User: The target is pyridoxamine 5'-phosphate oxidase from Georgenia: MSLEVLGPRACRRLLDQVSVAWLAHCADGAAHMVPVNVAVHGTEVVVRSAYGRSLTAVVEGRLLTIAAGDFDEETRTGWSVTVTGRAHLIGDELVNPGAPTVDVWADLTSTVPVAVPMTTVTGRRVRR

The starting nanobody is: QVQLVESGGGLVQAGGSLRLSCAASGRISSNILVAWFRRAPGKEREFVAAIFLSSGRTYYTDSVKGRFTISRDHAKNTVSLQMNSLRPEDTAVYYCAAYDLELGRFIFGGSWGQGTRVTVSA

Computed backbone of the complex, before any changes:
């Protein structure tokens, strides 16, 4: 079984294969993690979340981390990718036509979409 | 440089109403998101509501949906937060903030203002 360190292009391709990932940030001395819908758009990960903490982090200029992975226990293979960056708000689609969208599994009308630049990207792959 | 000033806080009994105002000292462009945040004692600041000035589209955190309404008054260059059916857990200092969508950052460099205190008694 080998552990491979992935380059940026491989990380982007793997991340593009998922629509749900974990959003993490630090607050009050603890890590907070919630599942979010994601989509890769150019060099950014677009996120929609029902949790207002992501918007607070953007306003306060804090870093956000997106973590995704897929593991098969039978074959003992899998991959993980993390993206860390300073998120920014994406404009209203009515004002900015063609803005990135995310296919959502839940009603996210109570959240504003954010983009996390892929400025720090790390990935690992496990192969037999 | 635009400055935002919160007002309208006070003491109210549970079930009551208050209307908060966020007034700008200068002209606010249309490509701005205005948002209300609150901080209860001993807790982290949390998002409450936001409005895109260009479209009028609004967003609310779940705990205030149906009770709070954010709105813009073009004539008065203000953004208001109407808070109805207030509960003791709404007790906090409320802050307004403006985010410039073109610059991708907070207009006041991320500095919070004085806020306006809301106290809801049981």
């Amino acid at each position: 079984m080998s552990l491979e360190v992935l380059g940026p292009r491989a990380c982007r391709r793997l991340l593009d294969q998922v629509s749900v990932a974990w959003l993490a940030h630090c607050a009050d001395g603890a890590a907070h993690m919630v599942p979010v819908n994601v989509a890769v758009h150019g060099t950014e990960v677009v996120v929609r979340s029902a949790y207002g903490r992501s918007l607070t982090a953007v306003v306060e200029g804090r870093l956000l981390t997106i973590a995704a992975g897929d593991f098969d226990e039978e074959t003992r293979t899998g991959w993980s990718v993390t993206v860390t960056g300073r998120a920014h708000l994406i404009g209203d689609e009515l004002v900015n036509p063609g803005a990135p969208t995310v296919d959502v599994w839940a009603d996210l009308t109570s959240t504003v979409p954010v983009a996390v630049p892929m400025t720090t990207v790390t990935g690992r792959r496990v192969r037999r | 440089q635009v400055q935002l000033v919160e007002s309208g806080g006070g003491l109210v009994q549970a079930g009551g109403s208050l209307r908060l105002s966020c007034a700008a000292s200068g002209r606010i462009s249309s490509n701005i998101l205005v948002a209300w945040f609150r901080r209860a004692p001993g807790k982290e600041r949390e998002f409450v509501a936001a409005i895109f000035l260009s479209s009028g589209r609004t967003y609310y955190t779940d705990s205030v949906k149906g009770r709070f309404t954010i709105s813009r008054d073009h004539a008065k260059n203000t953004v208001s937060l109407q808070m109805n059916s207030l509960r003791p857990e709404d007790t906090a200092v409320y802050y307004c903030a403006a985010y410039d969508l073109e610059l991708g950052r907070f207009i006041f460099g991320g500095s919070w203002g004085q806020g306006t205190r809301v106290t809801v008694s049981a």

How does it sit?

Reply: All structures and outcomes here are computed, not measured. Numbering is sequential along each chain, without an antibody scheme.

The nanobody's framework residues F37, F47 and W112 cover a target helix bearing G52, L55, T56 and V59, while R45 forms a salt bridge with target E60. CDR2 meets target D92 and the loop around T111. In CDR3, Y99 rests against target L89 and hydrogen-bonds to its backbone. This design is the first parent, the running best against which mutants are compared.

User: What does T58D do in CDR2?

Reply: T58D is predicted to be tolerated, with no gain, so the parent stays. Threonine only grazes target T109, and aspartate finds no lasting partner. Binder E44 also loses its salt bridge with target R62, at no apparent cost.

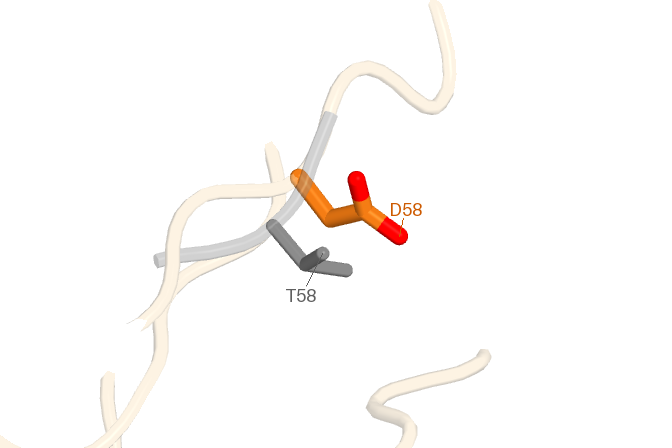
T58D, with the old side chain gray and the new orange; target residues, blue in close-ups, are too distant to appear here. In every panel, a dashed line is a polar contact in that particular model; the discussion ignores those that don't recur across predictions.

User: And Y99V?

Reply: Computed binding goes down with Y99V, and no reliable pose emerges. Valine is short and has no hydroxyl, so it probably cannot replace tyrosine's packing and hydrogen bond at target L89.

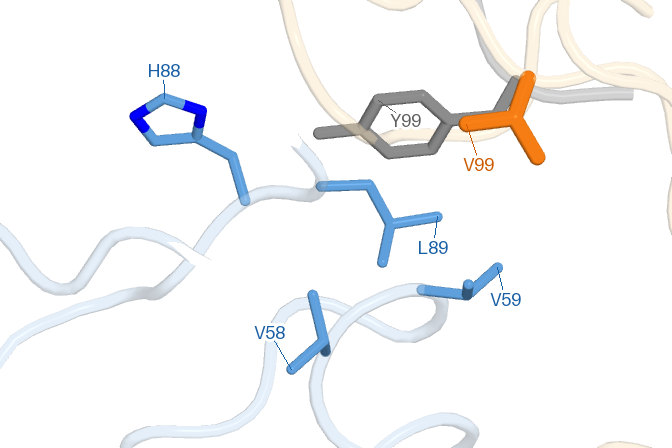
Y99V beside target V58, V59, H88 and L89.

User: What about L33W in CDR1?

Reply: L33W ranks higher and becomes the parent. Leucine hardly reaches target L89, whereas tryptophan lies against target L89, V112 and P113 and hydrogen-bonds to the backbone of I90. Its broad ring and NH donor seem suited to a nonpolar patch with exposed backbone.

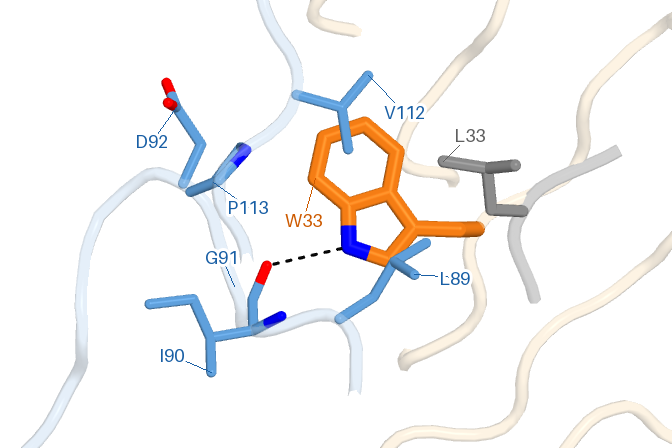
L33W with target L89, I90, V112 and P113.

User: How does L101W fare?

Reply: L101W ranks about level and is not kept. This CDR3 position trades target L89 and I90 for G91 and N96. The pose shifts, and binder W33 loses its hydrogen bond, perhaps offset by new packing against target Y51 and L55.

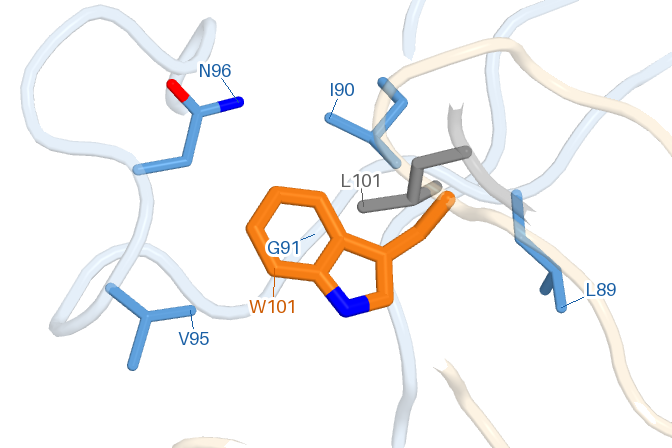
L101W with target L89, I90, G91 and N96.

User: What about G104R/F106L in CDR3?

Reply: G104R/F106L is expected to help, and both replacements carry forward. Arginine leans on target H88, where glycine had no stable contact. Leucine keeps phenylalanine's contact with target V59 but gives up V58, and binder Y99 now reaches V59 too. This mutant alone cannot apportion the credit.

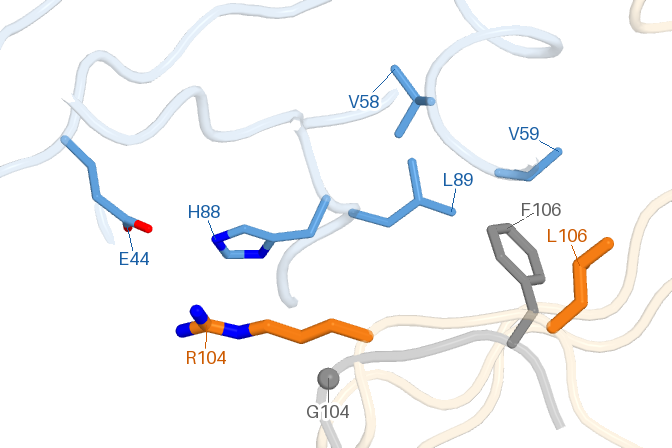
G104R/F106L with target V58, V59 and H88.

User: And Y59F/Y99L?

Reply: Y59F/Y99L is predicted to be very damaging. Phenylalanine still covers target T111 and V112, and leucine still meets target L89, but the tyrosines' hydrogen bonds to target D92 and the L89 backbone disappear, as does packing from position 99 onto target V59 and H88. A new salt bridge from binder R104 to target E44 does not compensate. Either replacement could be responsible.

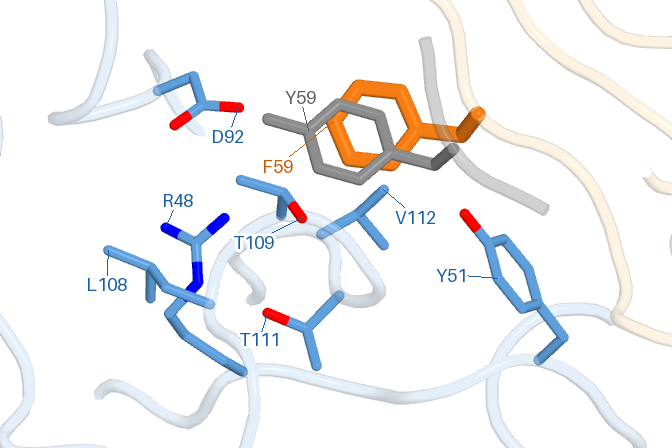
Y59F with target D92, T111 and V112.

User: What happens with W33Q/F52K?

Reply: W33Q/F52K ranks far lower, with no dependable pose. In the parent, W33 sits against target L89, and F52 in CDR2 brushes target D92 and V95. Exchanging both rings for flexible polar chains plausibly removes useful packing.

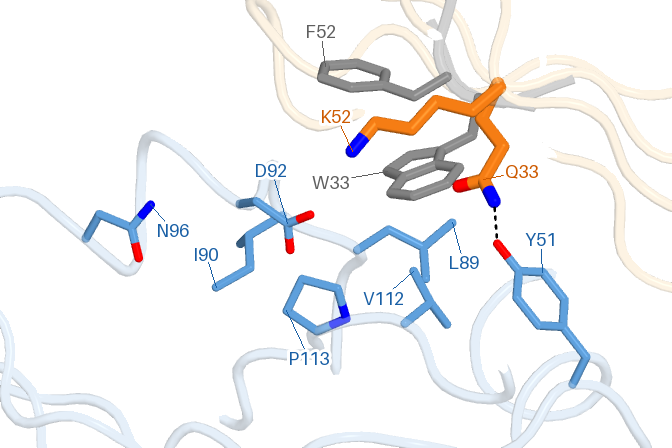
W33Q/F52K near target L89, I90 and D92.

User: And T58N/Y99I?

Reply: Computed binding goes down sharply for T58N/Y99I, and its placement is uncertain. T58 only skims target T109, while Y99 engages target V59, H88 and L89. Losing tyrosine is the likelier cause, given Y99V, though this pair does not isolate it.

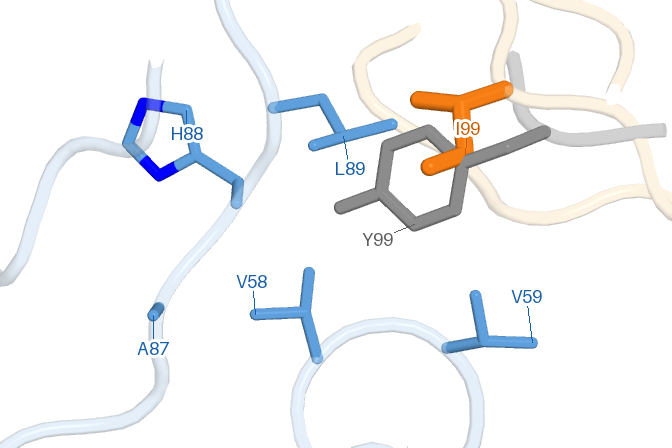
Y99I beside target V59, H88 and L89.

User: What does S55V do?

Reply: The predicted effect of S55V is neutral, so serine stays. Valine turns a glancing CDR2 contact with target V95 into nonpolar packing, which apparently adds little.

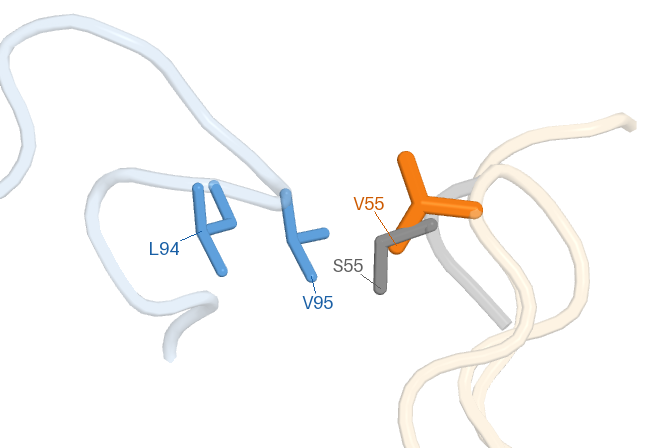
S55V beside target L94 and V95.

User: How about R57H/Y59E?

Reply: R57H/Y59E is expected to hurt. Arginine's faint contact with target D92 goes, along with tyrosine's hydrogen bond to it and packing against target T111 and V112. In a shifted pose, glutamate meets target Y51 and histidine just brushes it. Losing the ring may matter, as may bringing negative charge toward D92.

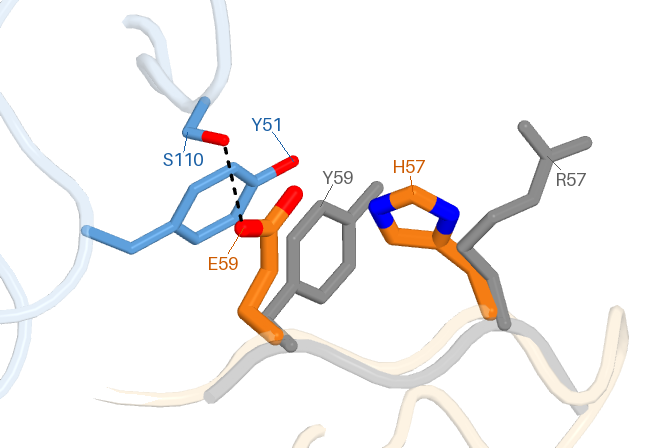
R57H/Y59E near target Y51 and S110, with the old binder laid onto the new pose.

User: And R104N?

Reply: R104N ranks lower. Asparagine still touches target H88, but binder R45 loses a backbone hydrogen bond to target T56, and binder Y59 leaves target V112 and gains Y51. Arginine's length or charge may help hold the parent's arrangement.

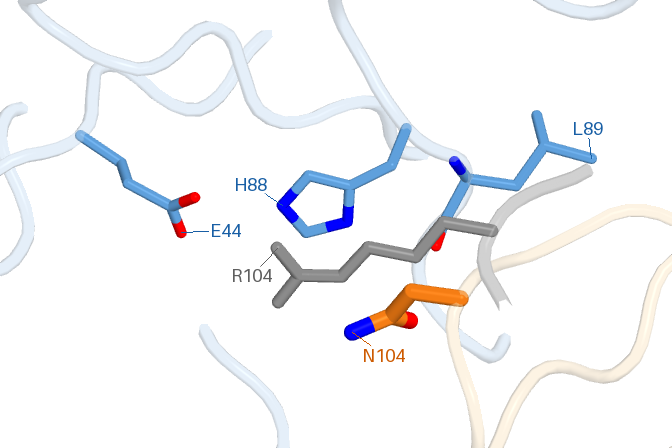
R104N with target E44, H88 and L89.

User: What about S55K/Y99F?

Reply: The predicted effect of S55K/Y99F is strongly negative. Lysine settles against target V95, which serine only grazed. Phenylalanine keeps target H88 and L89 but loses V59 and the backbone hydrogen bond, and the pose moves. This suggests that tyrosine's hydroxyl matters, although lysine may share the blame.

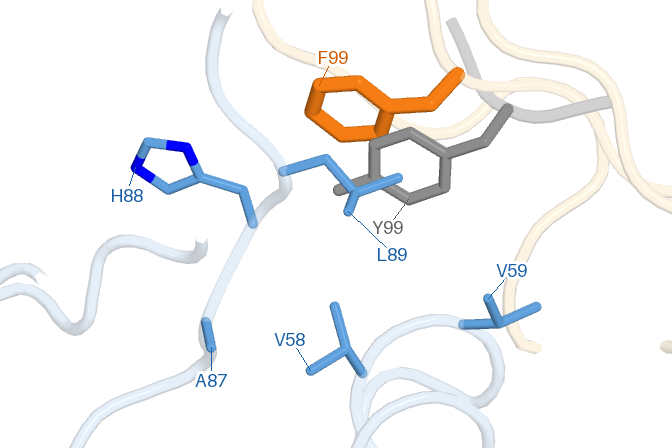
Y99F beside target V59, H88 and L89.

User: How does T58S compare?

Reply: T58S leaves computed binding about unchanged and is not kept. Serine, like threonine, scarcely reaches target T109, so the methyl group appears dispensable.

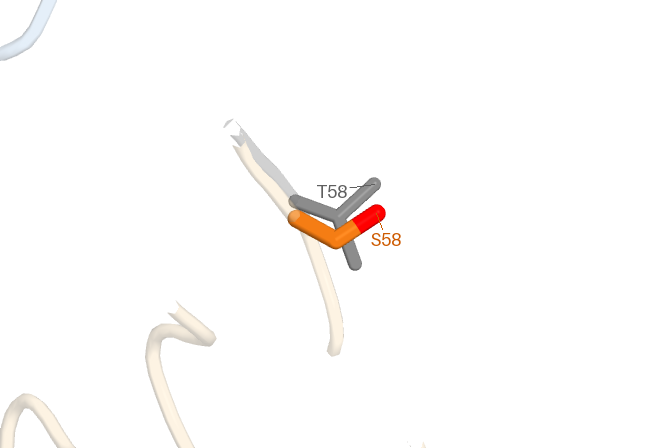
T58S, with no target residue near enough to draw.

User: And R57N?

Reply: Computed binding goes up with R57N, making it the parent. Arginine only skimmed target D92, whereas asparagine nestles against it and forms a hydrogen bond. Binder W33 and Y59 also gain packing there. A compact neutral donor seems to fit this aspartate better than a long, positively charged chain.

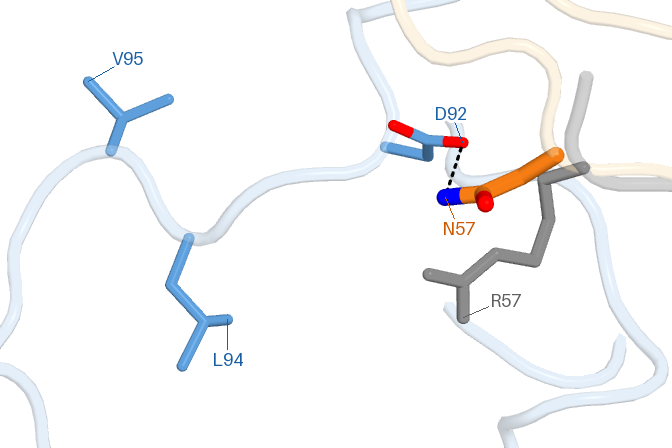
R57N with target D92, L94 and V95.

User: What does R105G do?

Reply: R105G is predicted to be damaging. Neither residue holds a steady contact with the target, and binder E44 even gains a salt bridge with target R53, so the contacts do not explain the result. Glycine might loosen CDR3.

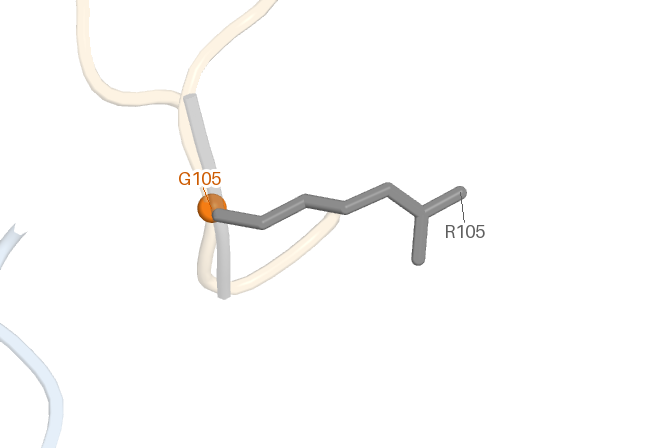
R105G, with no target residue near enough to draw.

User: And N57S/Y99S?

Reply: N57S/Y99S ranks far lower and yields no trustworthy pose. The parent's N57 bonds to target D92, and its Y99 spans target V59, H88 and L89. Serine has a hydroxyl but probably lacks the reach, especially in place of tyrosine; the two effects are not separated.

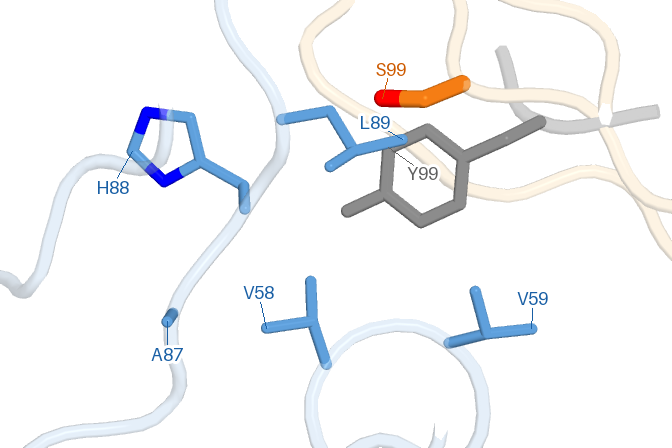
Y99S beside target V59, H88 and L89.

User: Which design ranks highest overall?

Reply: L33W/R57N/G104R/F106L ranks far higher than the start, with a confidently predicted interface. Its sequence is: QVQLVESGGGLVQAGGSLRLSCAASGRISSNIWVAWFRRAPGKEREFVAAIFLSSGNTYYTDSVKGRFTISRDHAKNTVSLQMNSLRPEDTAVYYCAAYDLELRRLIFGGSWGQGTRVTVSA

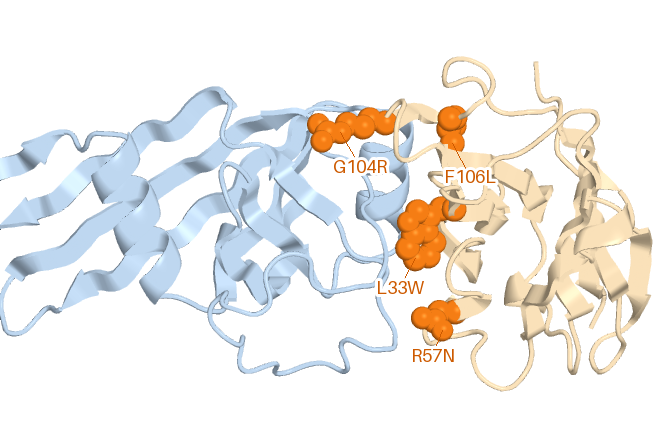
The final complex, with the target pale blue, the binder pale orange and side chains differing from the start as orange spheres.

User: What does this target want from a binder?

Reply: The predictions favor aromatic side chains that both pack and hydrogen-bond along the target's L89–I90 stretch: tryptophan at binder position 33 and tyrosine at 99. At target D92 they favor a compact donor at binder 57, alongside S55 and Y59. Binder 104, beside target H88, does better as arginine than asparagine. The target helix stays covered by binder F37, F47, L106 and W112, with R45 pairing with target E60.

They argue against replacing binder Y99, since every mutant lacking it ranks lower, and against glycine at 105. Polar replacements at 33 and 52 together also fare poorly, as do both pairs that remove Y59. The single replacements tried at 55, 58 and 101 are tolerated but bring no predicted gain.